The target was a family 25 glycosyltransferase (LPS biosynthesis protein) from Rubritalea.

Target sequence: MLRYNLITTQGSSRLRAAFEQAERLGYLERLMITCYPRLAEQFPDRPQQATELGNVGCFAAHRRAIENLHELGHEYAVVLEDDCVFASQMDCDAVIEGAILELNAHDPEWRCLNLGGCRFDQWVPGFRFYQQQVGGYTSRVRNMTTTHAMVYHIGRCQDLFQLWVPSYEEVLEAPDDFHLAGLGQDLWLSRQAGFYALNTPIAFQTGNDTTIGNLHQNIDQAITLTHQSFQLS

Starting minibinder sequence: LKKVLEKADRADIEYSEDEDGDAEFEVSLEFSNAVLKFVVLYSAEDGTITIYFTEDNDVDFSEMMLLAFEVMDEVIDEVSEYFSR

Computed backbone of the complex, before any changes:
Amino acid sequence: MLRYNLITTQGSSRLRAAFEQAERLGYLERLMITCYPRLAEQFPDRPQQATELGNVGCFAAHRRAIENLHELGHEYAVVLEDDCVFASQMDCDAVIEGAILELNAHDPEWRCLNLGGCRFDQWVPGFRFYQQQVGGYTSRVRNMTTTHAMVYHIGRCQDLFQLWVPSYEEVLEAPDDFHLAGLGQDLWLSRQAGFYALNTPIAFQTGNDTTIGNLHQNIDQAITLTHQSFQLS
Amino acid sequence: LKKVLEKADRADIEYSEDEDGDAEFEVSLEFSNAVLKFVVLYSAEDGTITIYFTEDNDVDFSEMMLLAFEVMDEVIDEVSEYFSR
Repeated sequence: MLRYNLITTQGSSRLRAAFEQAERLGYLERLMITCYPRLAEQFPDRPQQATELGNVGCFAAHRRAIENLHELGHEYAVVLEDDCVFASQMDCDAVIEGAILELNAHDPEWRCLNLGGCRFDQWVPGFRFYQQQVGGYTSRVRNMTTTHAMVYHIGRCQDLFQLWVPSYEEVLEAPDDFHLAGLGQDLWLSRQAGFYALNTPIAFQTGNDTTIGNLHQNIDQAITLTHQSFQLS
Repeated sequence: LKKVLEKADRADIEYSEDEDGDAEFEVSLEFSNAVLKFVVLYSAEDGTITIYFTEDNDVDFSEMMLLAFEVMDEVIDEVSEYFSR
């Protein structure tokens, strides 16, 4: 039985909607919440590092979720950020379990499955989007952005997160263009071995909309943008 | 967690803390027609708070979603402020 981990921050305006989604889709009782500190707000005199401090907090929460699910005896971690929305009547368990079975048969060393990421749009040498279809559920991919809905194989990801997530002290000591040099932690992860994505994304990243009327509009927009990004292969 | 305890008819909390500053709360909150059980973990290394429901909950989550949200939102607030430096 899959347990879903929701990553959030104190006072998040998105938390209620995430609980409503979890209830609607039937995983609320299996929800785990990981709340990370708002590091950028602790260092307001460092505005050039604010984005990277936020990224460090978020990806440290991905690592914490994996470690906690490992200690609870789970083999796979489903990790959602609080801006993740699924299609309205999605059987998430069936899709994720089907994809896992396909990946287990295809690559006994697979590590990451992205449920709704976007291709990297920039034309930078060496960073072109790559996709090779595995089967009906998944493709091997490289150079994908966003991590709002990920599935990790817990045992195979431990070393990745130890290498990937810098301490906040390292971010504070870095030059102002630190995040540009790294191209973001999501892009870095998508370049590692064993990274896959769903052929048909099921998870989308909503904007800052938290109202019911705006939620419907933003969900349709998020679905459109994700499909346009992914389908341009 | 005092504000969370005030919302329940009965509350039972088991607290522990190790030498590294990591903390665990095992919480059981009894309401008029539900018992909400969960674990709260504080990780001193990175300041994260983890909350998960235990398997022995006596709650219809389809009917009690708002209660679960309100409790978890308050737990996040209280634990965040308690471990804030």

All complexes were computed models, and all binding outcomes were predictions rather than measurements.

The first candidate carried p.Glu45Gln + p.Gly47Phe + p.Ser62Asp + p.Asp73Phe, and in silico its affinity fell far below that of the start, which remained the working design. Binder Glu45 had formed a salt bridge with target Arg64, which neutral glutamine cannot do. The candidate could not be placed reliably, so its new contacts were unknown.

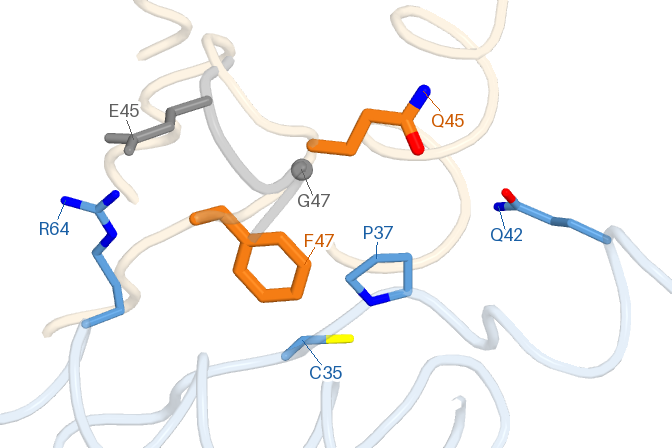
Mutations p.Glu45Gln + p.Gly47Phe laid onto the earlier pose near target Cys35, Pro37 and Arg64, with old side chains gray, new ones orange and target residues blue. Here and below, any dashes link polar atoms that lie close in one sampled model; the text goes by what most predictions agree on, which may be fewer bonds.

For p.Ile51Val + p.Ser62Asn + p.Met65Ile + p.Met72Tyr, the predicted binding outlook was negative. Binder strand 4 kept its backbone hydrogen bond from position 51 to target Ile33. In binder helix 2, however, Ile65 lost methionine's contact with target Glu20, perhaps because the branched side chain had less reach.

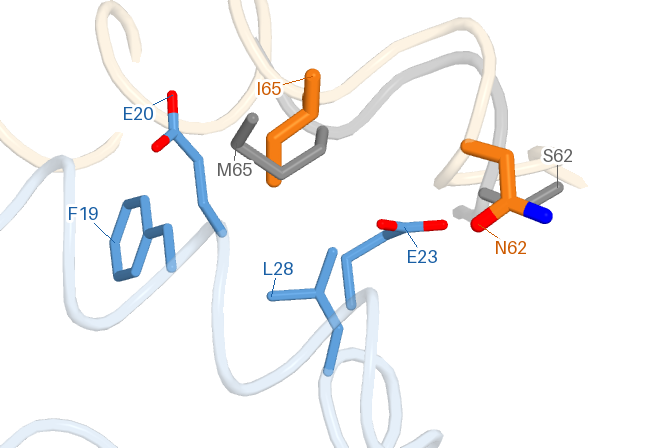
Mutations p.Met65Ile + p.Ser62Asn with target Phe19, Glu20, Glu23 and Leu28.

The binder with p.Asp46Phe + p.Ala68Leu + p.Met72Leu + p.Ile76Val was a weaker predicted hit than the working design. Its loop residue 46 traded a salt bridge with target Arg64 for packing against a patch including Val56 and Tyr168, while its Leu72 fell short of target Ile33. The added packing apparently did not repay the losses.

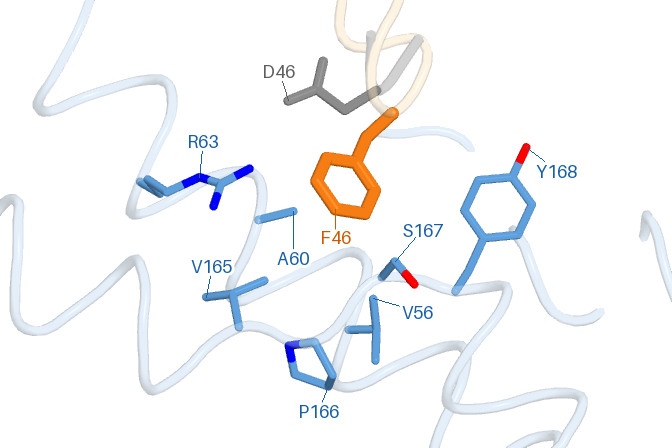
Mutation p.Asp46Phe with target Val56, Ala60, Val165 and Tyr168.

Modeling suggested that, upon p.Leu41Ser + p.Ser43Glu + p.Phe69Met + p.Ser80Leu, the binder lost affinity. Its Met69 preserved phenylalanine's partners. On binder strand 3, Glu43 replaced a hydrogen bond to target Arg64 with a salt bridge, but binder Glu45 lost its own, suggesting competition for one arginine.

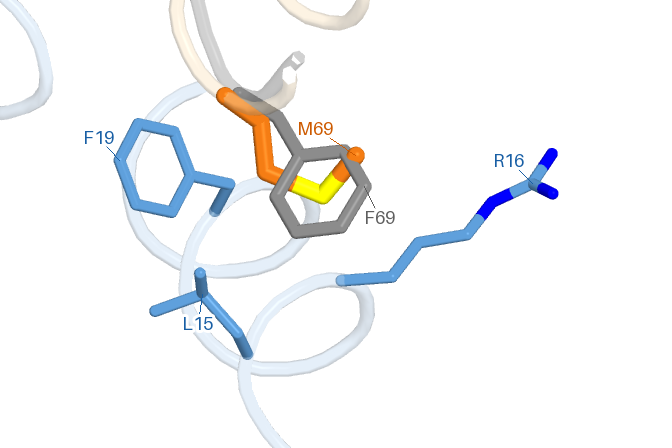
Mutation p.Phe69Met with target Leu15, Arg16 and Phe19.

After p.Gly47Leu + p.Ile49Trp + p.Ala68Gly + p.Phe69Asp, the binder was expected to show a loss in affinity. Its Asp69 gained a salt bridge to target Arg16 but gave up packing against Leu15 and Phe19. Uncovering these hydrophobic residues may have been costly, and glycine may have loosened the binder's helix.

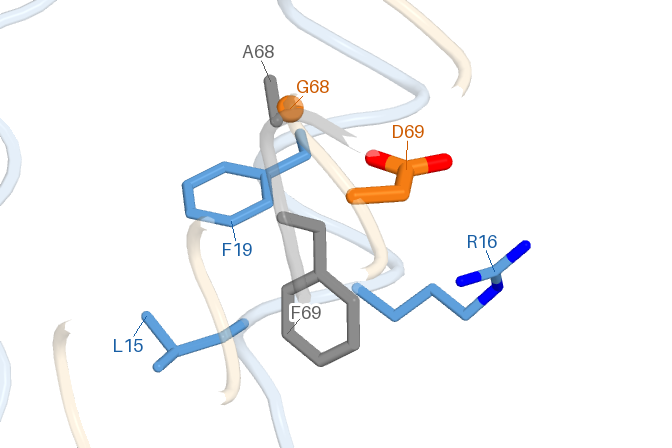
Mutations p.Phe69Asp + p.Ala68Gly with target Leu15, Arg16 and Phe19.

Introducing p.Asp46Met + p.Gly47Tyr + p.Ala68Val + p.Asp73Tyr yielded a binder predicted to grip far less firmly. Its Met46 and Tyr47 lay against target Pro37, but the binder shifted, and its positions 43, 45 and 46 all lost their polar bonds to target Arg64. That cluster plausibly helped set the orientation.

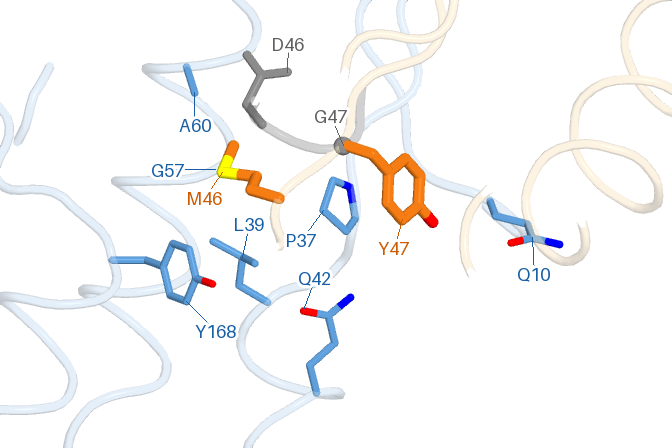
Mutations p.Asp46Met + p.Gly47Tyr with target Pro37, Leu39 and Ala60.

With p.Ser62Ala + p.Met65Lys + p.Phe69Val + p.Ser80Met, computed affinity declined relative to the working design. Binder Lys65 paired with target Glu23 but left Phe19, and the smaller binder Val69 no longer reached target Leu15. The salt bridge seemed a poor exchange for hydrophobic coverage of this target helix.

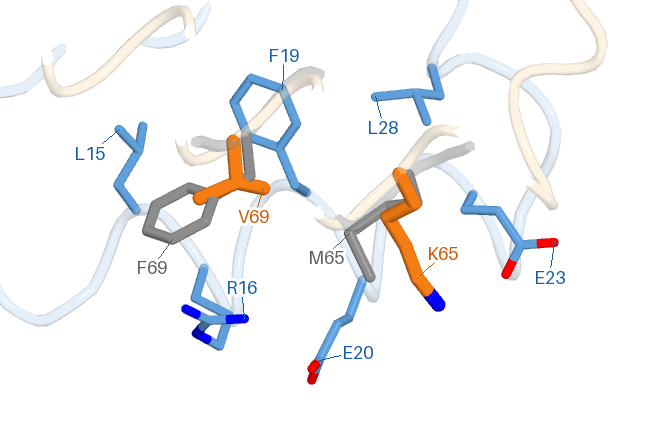
Mutations p.Met65Lys + p.Phe69Val with target Leu15, Phe19 and Glu23.

For p.Leu1Met + p.Ile51Val + p.Glu55Asp + p.Ala68Leu, the predicted outlook was positive, and all four mutations entered the working design. Binder loop residue Asp55 formed a salt bridge with target Arg3, where glutamate had found no lasting partner, and binder Ser62 gained a hydrogen bond to target Glu23. The binder's Val51 kept its backbone bond, Leu68 only grazed the target, and Met1 made no stable contact. The new polar bonds may have helped, although no mutation was tested alone.

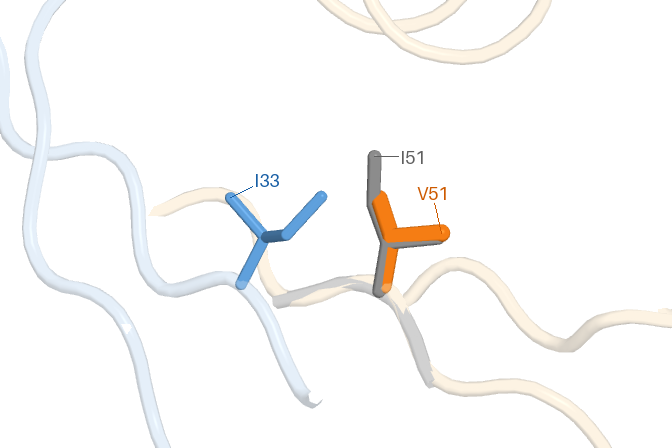
Mutation p.Ile51Val with target Ile33.

The binder with p.Glu45Asn + p.Asp46Ile + p.Phe53Tyr + p.Asp77Met was a weaker predicted hit than the new working design. Both salt bridges to target Arg64 disappeared. This loss probably outweighed the packing of binder Ile46 against target Pro37 and Tyr168, and a new backbone hydrogen bond from binder Tyr53 to target Arg3.

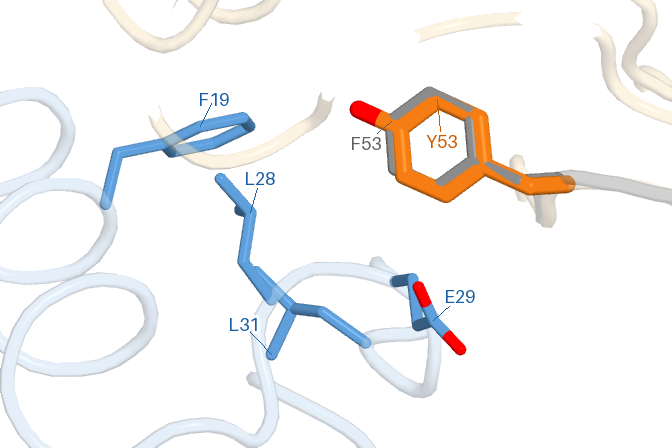
Mutation p.Phe53Tyr with target Leu28, Glu29 and Leu31.

Modeling suggested that, upon p.Glu45Pro + p.Val51Met + p.Phe53Met + p.Met72Phe, the binder lost much of its affinity. Proline removed a salt bridge to target Arg64, and binder Phe72 contacted target Leu15 instead of Phe19. Either change could have contributed, as could the lost hydrogen bond to target Glu23.

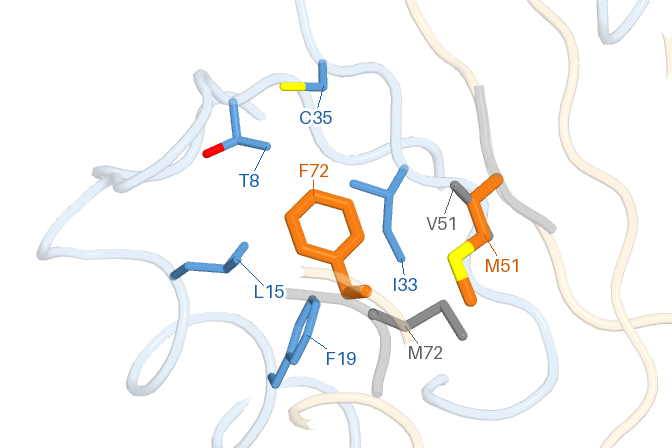
Mutations p.Met72Phe + p.Val51Met with target Leu15, Phe19 and Ile33.

After p.Ala8Gly + p.Phe69Leu + p.Asp73Glu + p.Ile76Phe, the binder was expected to show a gain in affinity, and this candidate became the working design. In its helix 2, Leu69 still covered target Leu15, Arg16 and Phe19, while Phe76 lay against target Ile33 and Cys35 instead of Gln10 and Cys35. Binder Ser80 gained a hydrogen bond to that glutamine. The ring may have suited the nonpolar face of the target strand, though its effect was not isolated. Binder Gly8 and Glu73 made little or no contact.

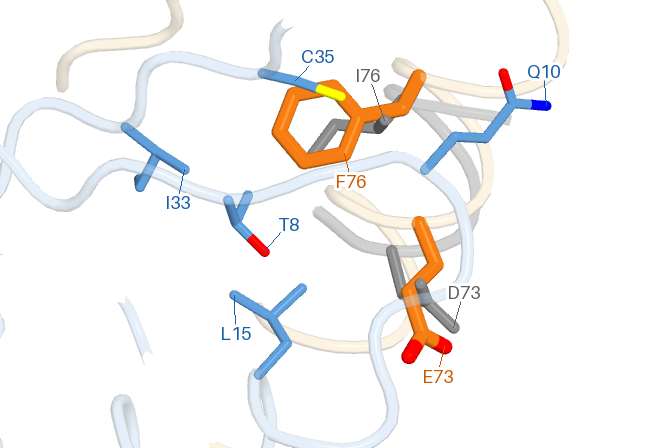
Mutations p.Ile76Phe + p.Asp73Glu with target Gln10, Leu15, Ile33 and Cys35.

Introducing p.Ile49Lys + p.Ser62Leu + p.Leu66Ala + p.Leu69Lys yielded a binder predicted to hold the target far less firmly. No dependable arrangement emerged, leaving only chemical inference. Binder Leu62 could not supply serine's side-chain hydrogen bond to target Glu23, and binder Lys69 would have brought positive charge beside target Arg16.

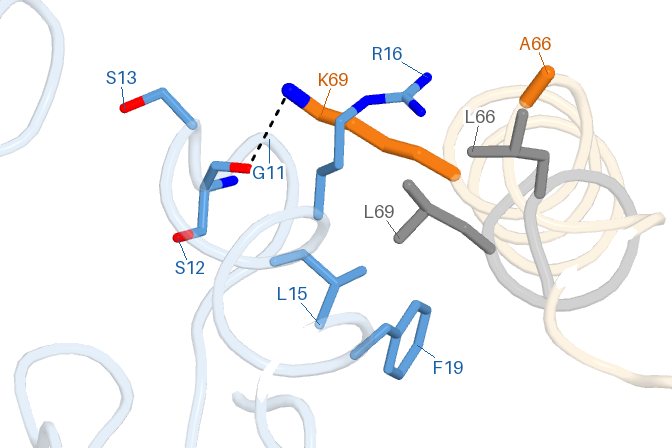
Mutations p.Leu69Lys + p.Leu66Ala with target Leu15, Arg16 and Phe19.

With p.Tyr52Thr + p.Phe61Gln + p.Ser62His + p.Leu68Val, affinity in silico dropped sharply. Binder Tyr52 had rested against target Met32 and Leu72, whereas threonine scarcely reached the surface, and the salt bridge to target Arg3 also vanished. Hydrogen bonds from binder Gln61 and His62 to target Glu23 apparently could not compensate.

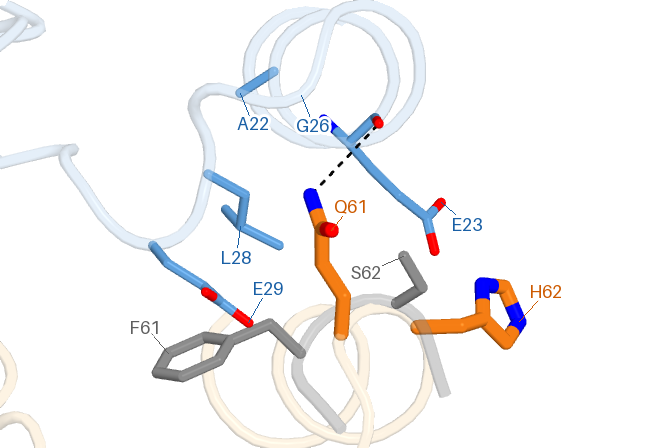
Mutations p.Phe61Gln + p.Ser62His with target Glu23, Leu28 and Glu29.

For p.Leu66Ile + p.Leu69Glu + p.Glu73Arg + p.Ser80Ala, the predicted outlook was neutral, and the working design stood. Unlike the earlier aspartate, the longer binder Glu69 formed a salt bridge with target Arg16 while still covering Leu15 and Phe19. Binder Arg73 bonded to the backbone of target Ser12, but binder Ala80 lost serine's bond to target Gln10. Gains and losses may have canceled.

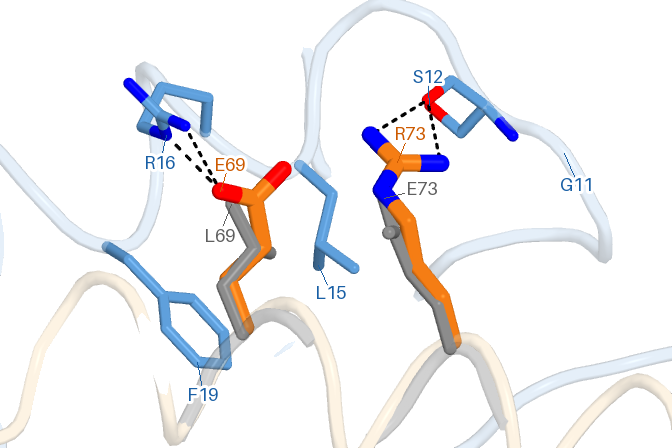
Mutations p.Leu69Glu + p.Glu73Arg with target Ser12, Leu15, Arg16 and Phe19.

The binder with p.Ile49Gly + p.Val51Ala + p.Phe61Tyr + p.Leu69Val was a much weaker predicted hit. Every mutated position kept its partners, so the contacts did not explain the result. Glycine and alanine favor strands less than isoleucine and valine do, and may have destabilized binder strand 4.

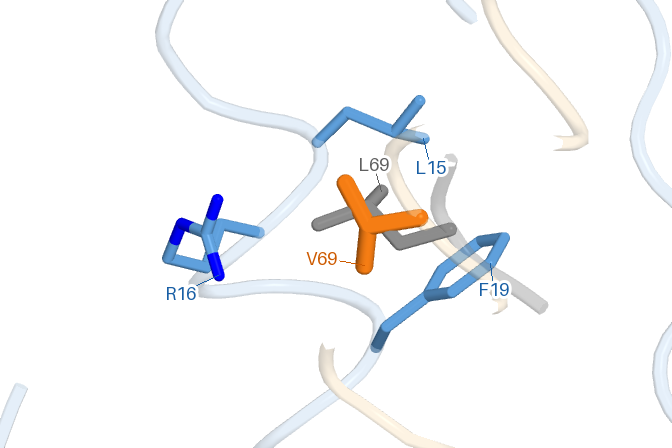
Mutation p.Leu69Val with target Leu15, Arg16 and Phe19.

Modeling suggested that, upon p.Phe61Tyr + p.Leu68Pro + p.Glu73Ile + p.Phe76Met, affinity fell steeply. Binder Met76 kept the ring's partners, but binder positions 61 and 68 both left target Leu28. Proline may have distorted helix 2, consistent with binder Met65 losing target Phe19 and binder Ser62 losing target Glu23.

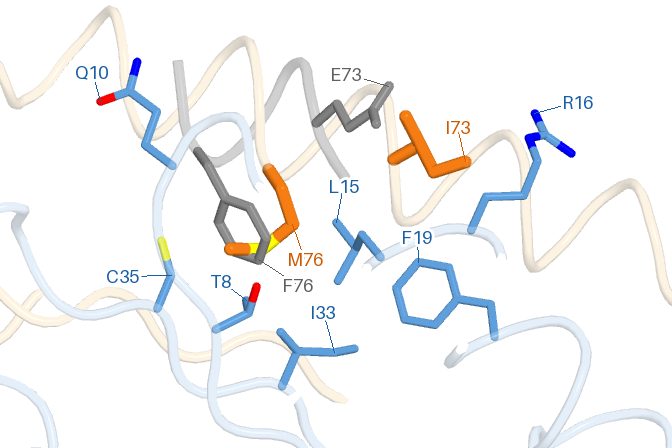
Mutations p.Phe76Met + p.Glu73Ile with target Leu15, Ile33 and Cys35.

After p.Ser43Thr + p.Ile49Lys + p.Leu69Val + p.Phe76Tyr, the binder was expected to show a large loss in affinity. Its Thr43 lacked the hydrogen bond to target Arg64, its Val69 retained only target Phe19, and its Tyr76 exchanged target Ile33 for Gln10. Binder Lys49 kept the backbone pairing, suggesting that pairing alone was insufficient without the surrounding side-chain contacts.

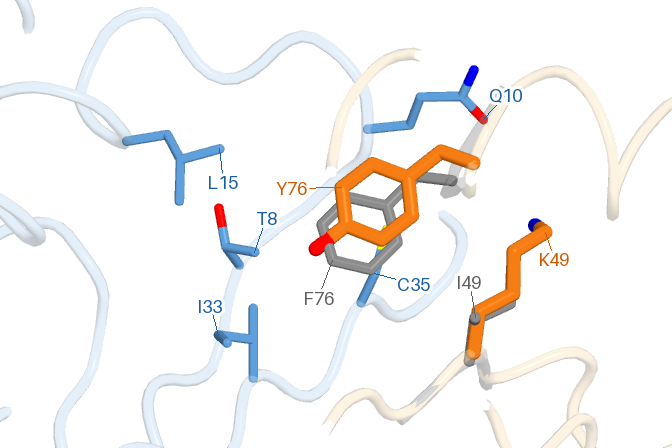
Mutations p.Phe76Tyr + p.Ile49Lys with target Gln10, Ile33 and Cys35.

The best design overall was therefore the eleventh candidate, which carried p.Leu1Met + p.Ala8Gly + p.Ile51Val + p.Glu55Asp + p.Ala68Leu + p.Phe69Leu + p.Asp73Glu + p.Ile76Phe. It was predicted to bind far better than the start, through a confidently modeled interface.

Final sequence: MKKVLEKGDRADIEYSEDEDGDAEFEVSLEFSNAVLKFVVLYSAEDGTITVYFTDDNDVDFSEMMLLLLEVMEEVFDEVSEYFSR

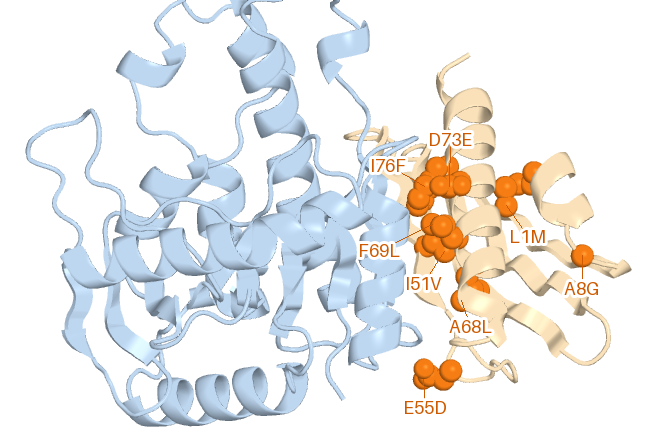
The final complex, with the target pale blue, the binder pale orange and side chains that differ from the start as orange spheres.

Against this target, the predictions favored a binder strand whose Ile49 and Val51 paired through the backbone with target Cys35 and Ile33, and whose aromatic Tyr52 covered target Met32 and Leu72. They also favored polar anchors around that strand: binder Ser43, Glu45 and Asp46 for target Arg64, binder Asp55 for target Arg3, and binder Ser62 and Ser80 for target Glu23 and Gln10, respectively. The favored hydrophobic face comprised binder Phe61, Met65, Leu68, Leu69, Met72 and Phe76, spread over target Leu15, Phe19, Leu28, Ile33 and Cys35, although glutamate appeared tolerable at binder position 69.

Because mutations came in groups, these preferences remained inferences. On that basis, the predictions argued against replacing the binder's acidic loop residues, putting glycine or lysine at its position 49, placing helix breakers at 68, using valine at 69, or trading hydrophobic coverage for a new salt bridge.